# Designing a minibinder for a carboxymuconolactone decarboxylase-like protein

The target is a carboxymuconolactone decarboxylase-like domain-containing protein from Euteleostomi.

Target sequence: MKELVMSHLHLDPETRSMETHTDLRFCATRMPLKEESDVEKRNGEGERSTVLTCPSKQSLSENSNYSHKAQQQQFRDHQQGGFLPNVFKVLAHRPAEFRAFFSYYNALMNKESGGLSKADRELIVVATSAHNHCLYCVVSHSALHRIYSKKTMLADQVAVNYKVAELSAREKAMLDFALTVCRSETVTEEHFSTLEAHGFDREDIWDIAAIAAFFALSNRMAHLTDMRPNAEFYNMGRVPRDKAKASDGQVKYE

Starting minibinder: VDLSGFTEEQKDVMIDAMATFFDTLAEYPDDESAEETYNNSLDVVREMAKDSPALQEKLKRHGL

Predicted starting complex, target first:
């Protein structure tokens, strides 16, 4: 596991290709020579292929290679068209845990009530995930924020430094508190009073804290699995068609 | 997208997650890249279910 994760972290920016991953994939993928179905059955069992490499490399169990399996799956999907978020491919490694994770995600992020919009919720994710250095979560939730808010640049600003971002006073207060929770700092009555002065009720304050806490879990699992953002997330929401199409009704000259 | 490495149980949970993602993209169809991503994602979930009556029924329950 460590060798495969470390190998993926050594990408050469100048090549910009996955040849470094491919080379290390050659080493790793030569370990398993069993059929695809046997490989899936060995997720819980440490049977080793006998033909491949020096004994020290073959002592690694397939359970210890889960990050390598996630990486292989992400690269294959990127190369073949269609779109499936990499978080789903990676977390599907543990279907029961994925169901629990996604159920809690939906309760927090798709909530239709309360004082936080879906755009607000995504902005909390961007800010706290940037603090926790989660590339996947910053990129994917920046895309969702752009879609919900129709603001094409705000998530970029927040991901770098929310204190210089074009935020309302309400948004600044929200993110200050989200980061307090993210850093596991003591929550005081002054935090509640400040948020209430910006129109958040105590149920909204619960939501801010819960989102920050939940994405600490998500951020860490993304780090463990070397989760990479799908390329499509970088482009989603960049040019809202409503802005461009709103001018289509202009008078046409003859 | 290569789906050959996923079990039926894995596809089942991924379709539920994808249904939520579709709801997000459908709410804002006016973004060209989101619209393209929606269509590409729809192709993937249909491919997941192509040989599975249980997954086809799940797609039907999601309106997909």
């Amino acid at each position: 596991m460590k060798e495969l994760v470390m190998s993926h972290l050594h990408l050469d920016p100048e090549t910009r290709s996955m040849e470094t991953h491919t080379d290390l994939r050659f080493c790793a993928t030569r370990m398993p020579l069993k059929e695809e179905s046997d490989v899936e059955k060995r997720n819980g069992e440490g049977e080793r292929s006998t033909v491949l490499t020096c004994p020290s490399k073959q002592s690694l169990s397939e359970n210890s290679n889960y990050s390598h399996k996630a990486q292989q799956q992400q690269f294959r999907d990127h190369q073949q068209g269609g779109f499936l978020p990499n978080v789903f491919k990676v977390l599907a490694h543990r279907p029961a845990e994925f169901r629990a994770f996604f159920s809690y995600y939906n309760a927090l992020m798709n909530k239709e009530s309360g004082g936080l919009s879906k755009a607000d919720r995504e902005l909390i994710v961007v800010a706290t995930s940037a603090h926790n250095h989660c590339l996947y979560c910053v990129v994917s939730h920046s895309a969702l924020h752009r879609i919900y808010s129709k603001k094409t640049m705000l998530a970029d600003q927040v991901a770098v430094n929310y204190k210089v971002a074009e935020l309302s006073a309400r948004e600044k207060a929200m993110l200050d508190f989200a980061l307090t929770v993210c850093r596991s700092e003591t929550v005081t009555e002054e935090h509640f009073s400040t948020l209430e002065a910006h129109g958040f009720d105590r149920e909204d304050i619960w939501d801010i804290a819960a989102i920050a806490a939940f994405f600490a879990l998500s951020n860490r699992m993304a780090h463990l699995t070397d989760m990479r953002p799908n390329a499509e997330f970088y482009n989603m929401g960049r040019v809202p068609r409503d802005k461009a199409k709103a001018s289509d009704g202009q008078v046409k000259y003859e | 997208v290569d789906l050959s490495g996923f079990t039926e149980e894995q596809k089942d949970v991924m379709i539920d997650a994808m249904a939520t993602f579709f709801d997000t993209l459908a709410e804002y169809p006016d973004d060209e890249s989101a619209e393209e991503t929606y269509n590409n994602s729809l192709d993937v979930v249909r491919e997941m279910a192509k040989d599975s009556p249980a997954l086809q029924e799940k797609l039907k329950r999601h309106g997909l």

All structures and changes in binding described here are predictions, not measurements.

## The N-terminal loop and the two helices

The first step combines F6Y and E35V. The binder's Phe6, in the N-terminal loop, rests against target Lys89, while Glu35, in helix 2, forms a salt bridge with target Arg241. The variant is predicted to bind better and becomes the parent sequence, the base for further mutations until something scores above it. The binder shifts, leaving Tyr6 just grazing the target and Val35 without a stable partner. These contacts do not explain the gain, and neither mutation can be credited alone.

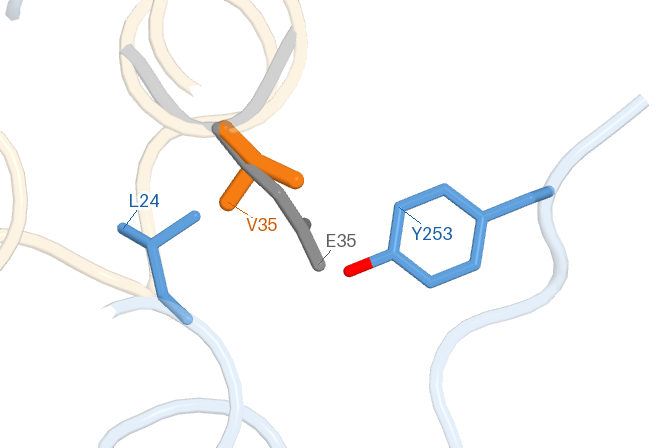
E35V near target Leu24 and Tyr253, with the old binder overlaid on the new pose, the old side chain gray, the new one orange and target residues blue. Throughout, dashed lines are the polar contacts of just the one model drawn; the description keeps to bonds found in a majority of the models.

D2H replaces a loop aspartate that pairs with target Arg76 and hydrogen-bonds through its backbone to Gln73, Asp77 and Gln80. The predicted effect is neutral. His2 leans on target Gln80, and new contacts between helix 2 and the target's C-terminus may offset the lost polar bonds.

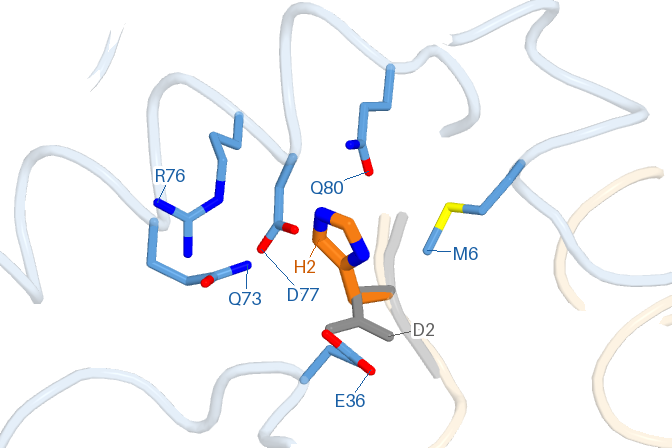
D2H beside target Gln73, Arg76, Asp77 and Gln80.

Next come Q10I and Y28W. Binder Gln10, in helix 1, hydrogen-bonds to the backbone of target Ala92, while Tyr28, in the loop between the helices, touches target Ile147, Lys150 and Gly237. The pair scores about level with the parent sequence. Ile10 meets target Ala92, Pro95 and Phe98, and Trp28 extends to target Arg146, but the added packing may only balance lost polar contacts.

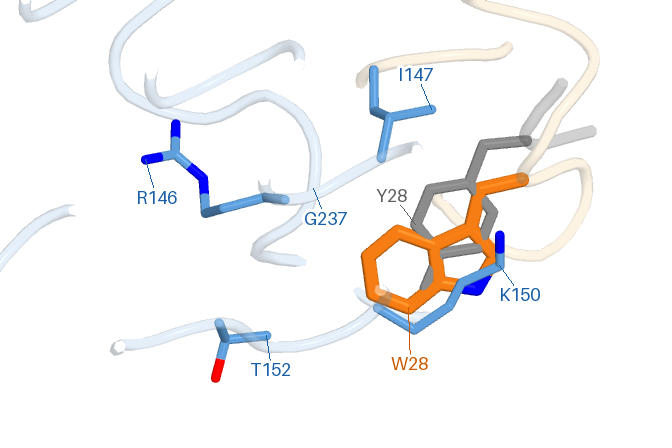
Y28W among target Arg146, Ile147, Lys150 and Gly237.

V13W and V44R alter both helices, where Val13 lies against target Phe98 and Arg99, and Val44 against target Gly82 and Phe83. Together they are expected to reduce affinity. Trp13 adds contact with target Pro95 and Arg44 pairs with target Asp77, but binder Val1 loses its hold on target residues 81–83. The long arginine may crowd it out, although the tryptophan could also be responsible.

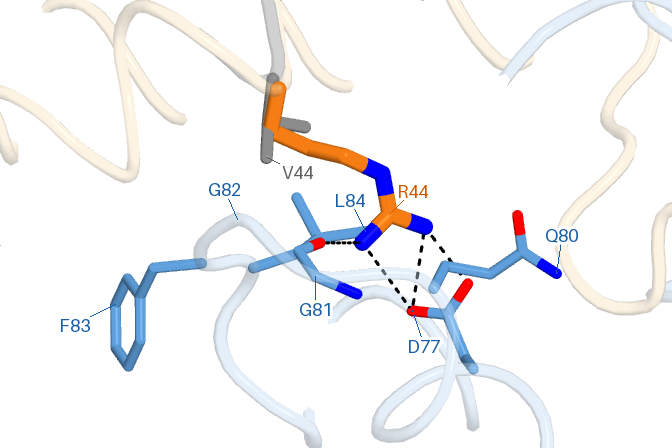
V44R beside target Asp77 and the stretch from Gln80 to Leu84.

## Helix 2 and the ends of the binder

G63L changes a C-terminal glycine that only brushes target Met6. This variant scores below the parent sequence. Leu63 finds no lasting contact, so the cost may be indirect: glycine permits backbone shapes that leucine adopts poorly.

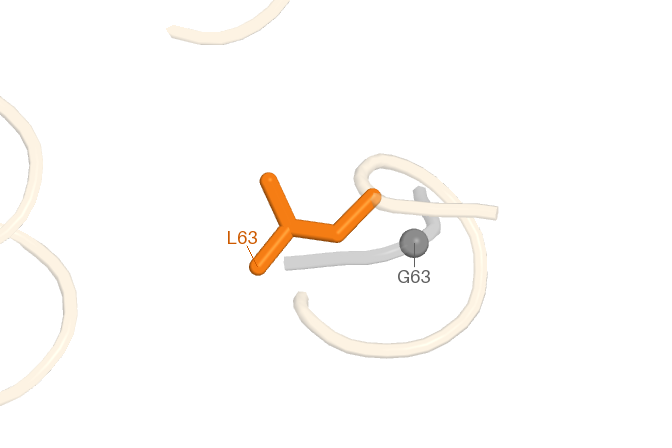
G63L, with no target residue close enough to draw.

Another step pairs Y6Q with S33Y. Binder Tyr6 lightly touches target Gln73, Lys89 and Ala92, and Ser33, early in helix 2, sits against target Asn235 and Val239. The variant is predicted to bind far worse. Gln6 holds no contact, while Tyr33 additionally reaches target Phe75 and Met236 as the binder moves. Losing one ring, accommodating the other, or both could account for the drop.

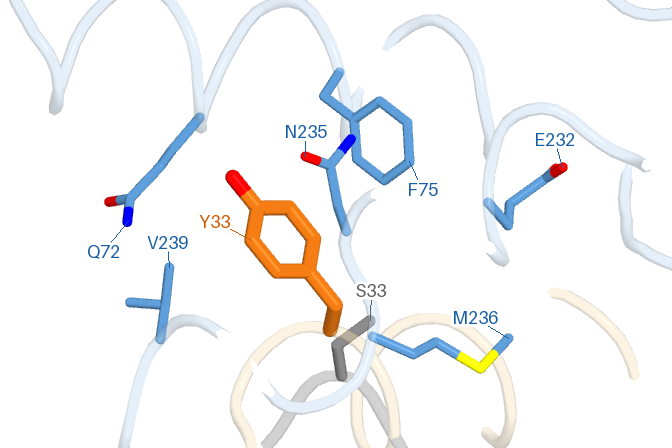
S33Y among target Phe75, Asn235, Met236 and Val239.

V35F enlarges a helix 2 residue that has no regular partner on the target. Predicted binding is essentially unchanged. Phe35 lies against target Arg241, but binder Asp2 loses its backbone hydrogen bonds, perhaps cancelling any benefit.

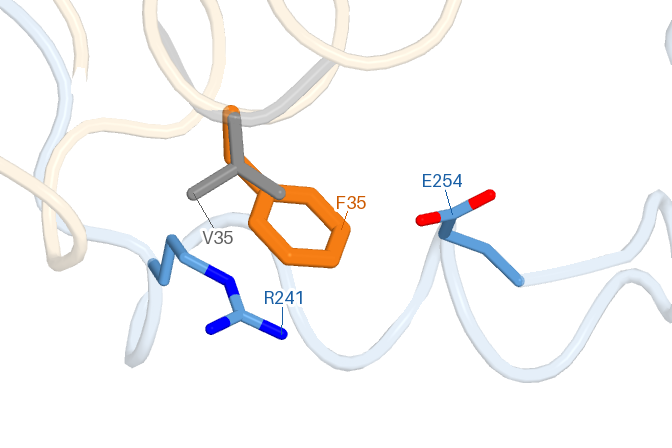
V35F near target Arg241 and Glu254.

Further along the helix, D43Q removes the charge from another residue without a steady contact. The predicted effect is again neutral. Gln43 merely skims target Gly81 and Gly82, suggesting that this position contributes little.

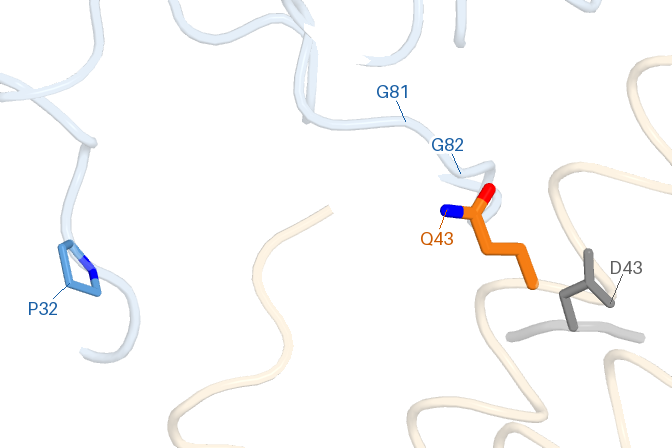
D43Q near target Pro32, Gly81 and Gly82.

V44I adds a single carbon to the valine facing target Gly82 and Phe83. It is expected to reduce affinity. Ile44 keeps the glycine contact but loses the phenylalanine. Taken with the arginine variant, this suggests limited room against the target's loop.

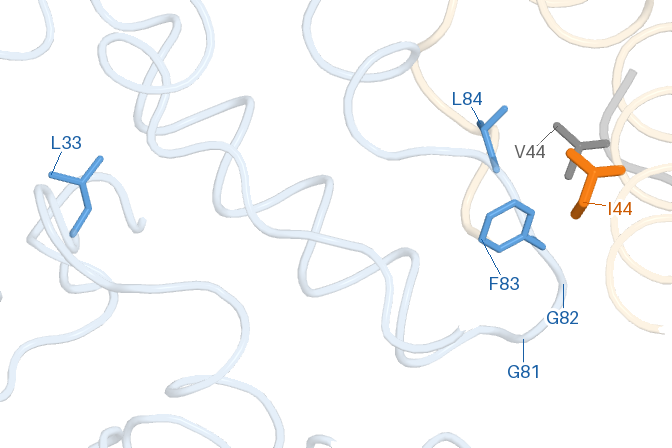
V44I beside target Gly81, Gly82, Phe83 and Leu84.

## Around the connecting loop

Y28A removes the ring that touches target Ile147, Lys150 and Gly237. The variant scores above the parent sequence and replaces it. Ala28 still contacts target Ile147, now joined by binder Thr24, and binder Asp30 gains a salt bridge with target Lys150. The smaller side chain plausibly lets its neighbors settle closer.

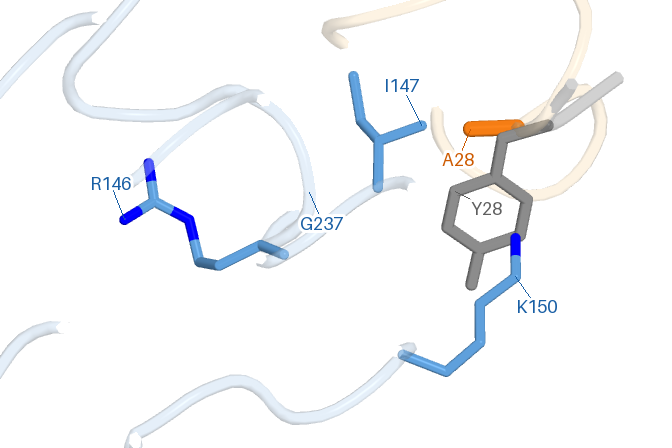
Y28A among target Arg146, Ile147, Lys150 and Gly237.

D31S shortens a loop aspartate that hydrogen-bonds to the backbone of target Gly237, Arg238 and Val239. The predicted effect is negative. Ser31 makes only glancing contact, and binder Glu32 loses its backbone bond to target Val239. Serine probably cannot replace a carboxylate, which is well suited to gathering backbone NH groups.

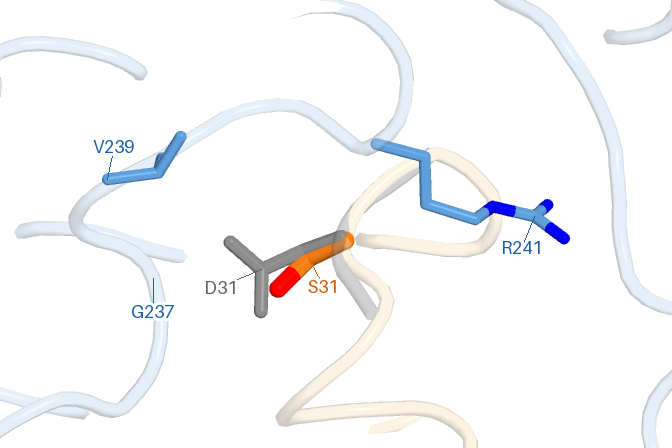
D31S near target Gly237, Val239 and Arg241.

S4E and T24M arrive together. Binder Ser4 has no consistent contact, while Thr24, in helix 1, touches target Ile147 and hydrogen-bonds to Tyr148. Little change in affinity is expected. Glu4 stays unengaged, and Met24 reaches target Leu144, possibly trading the hydrogen bond for nonpolar contact.

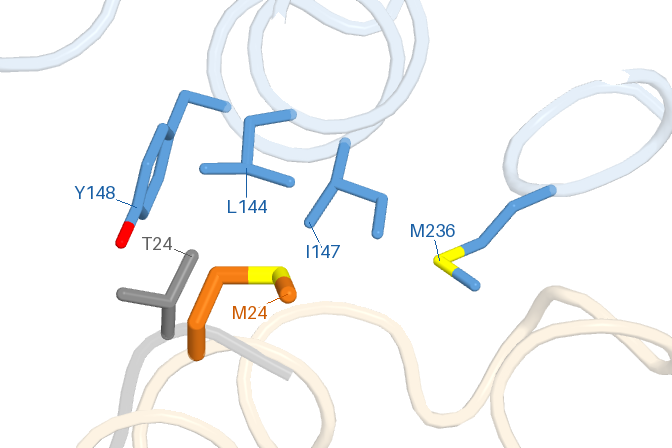
T24M among target Leu144, Ile147, Tyr148 and Met236.

D31T puts threonine in place of the aspartate bonded to the backbone of target residues 237–239. This variant is predicted to bind worse. Thr31 touches only target Gly237, and binder Glu32 again lets go of target Val239. Neither hydroxyl side chain appears able to do the aspartate's job.

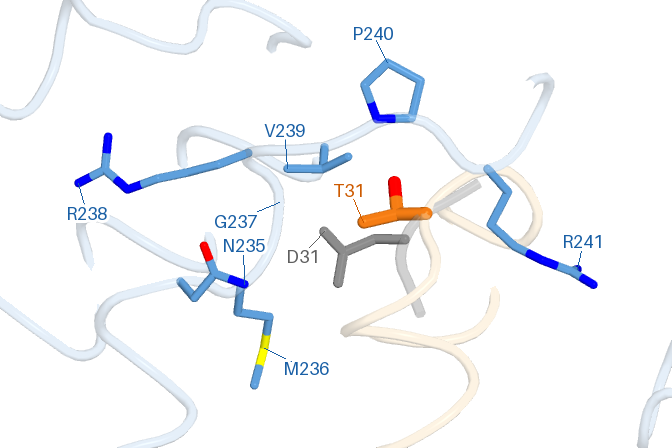
D31T beside the target stretch from Asn235 to Arg241.

T24L removes the hydroxyl bonded to target Tyr148, next to Ile147. The variant scores about the same as the parent sequence. Leu24 nestles against target Leu144 and Tyr148, supporting the idea that hydrophobic contact can stand in for this hydrogen bond.

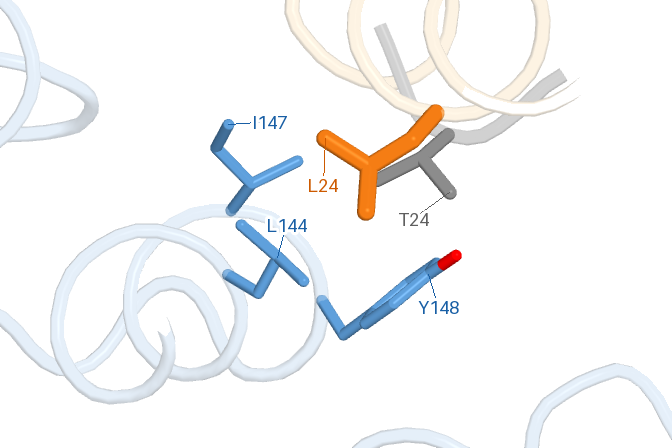
T24L beside target Leu144, Ile147 and Tyr148.

G5D and A28F change a glycine with no stable partner and the alanine touching target Ile147. The combination scores below the parent sequence. Asp5 pairs with target Arg76 and Phe28 reaches target Tyr148, but binder Thr24 loses target Ile147. Restored bulk at position 28 may undo the alanine's benefit, though G5D cannot be ruled out.

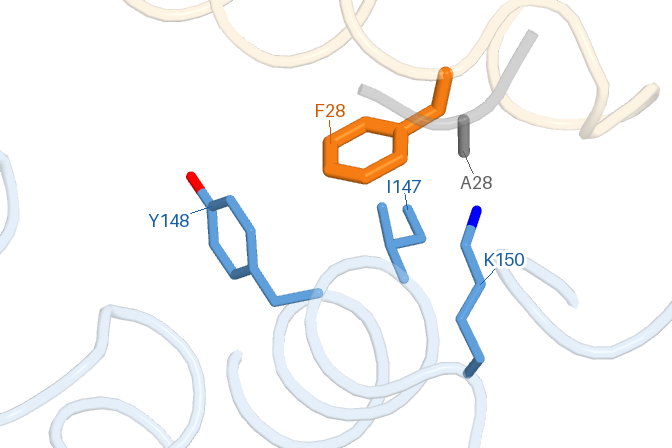
A28F beside target Ile147, Tyr148 and Lys150.

## The N-terminus and the middle of helix 1

V1M and T20M introduce two methionines. Binder Val1 lies along target residues 82–84 and bonds to the backbone of Gly81, while binder Thr20 touches target Phe102 and hydrogen-bonds to Asn106. Predicted affinity holds about steady. Met1 reaches target Asp77 and Met20 reaches target Tyr105, which may compensate for the loss of those hydrogen bonds.

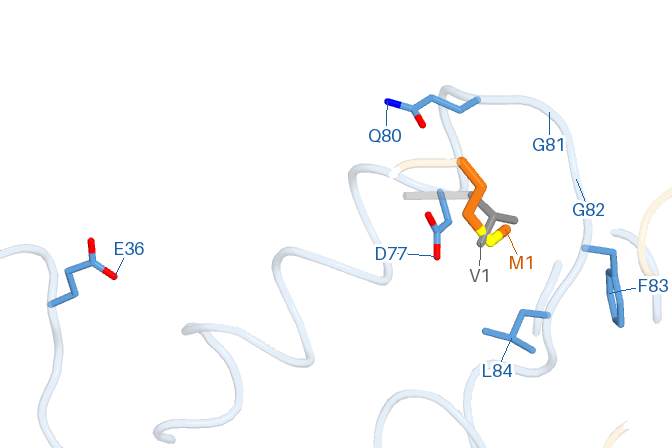
V1M beside target Asp77 and the stretch from Gln80 to Leu84.

## The whole interface

The best design carries F6Y, E35V and Y28A. It scores far above the start, and its interface is predicted with confidence.

Final sequence: VDLSGYTEEQKDVMIDAMATFFDTLAEAPDDESAVETYNNSLDVVREMAKDSPALQEKLKRHGL

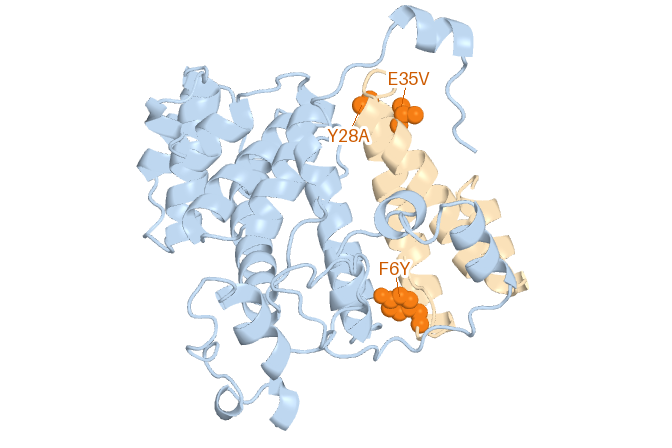
The final complex, with the target pale blue, the binder pale orange and side chains that differ from the start as orange spheres.

In the models, the binder's Val13, Met14, Ala17, Met18 and Phe21 form a nonpolar face over a target surface rich in phenylalanines, including Phe83, Phe88, Phe98 and Phe102. Beside it, binder Asp12 and Asp16 pair with target Arg99. Most of these positions are never varied, so their importance is inferred from contacts.

The predictions favor aspartate at binder position 31 to grip the target's backbone, a small alanine at 28, and a compact valine at 44. They also favor Tyr6 and Val35 as a pair. Position 24 accepts threonine or a larger nonpolar side chain. They argue against serine or threonine at 31, extra bulk at 44, leucine in place of Gly63, and especially Gln6 combined with Tyr33. Overall, they favor side chains that let the binder sit close to the target's loops over larger ones that simply reach more residues.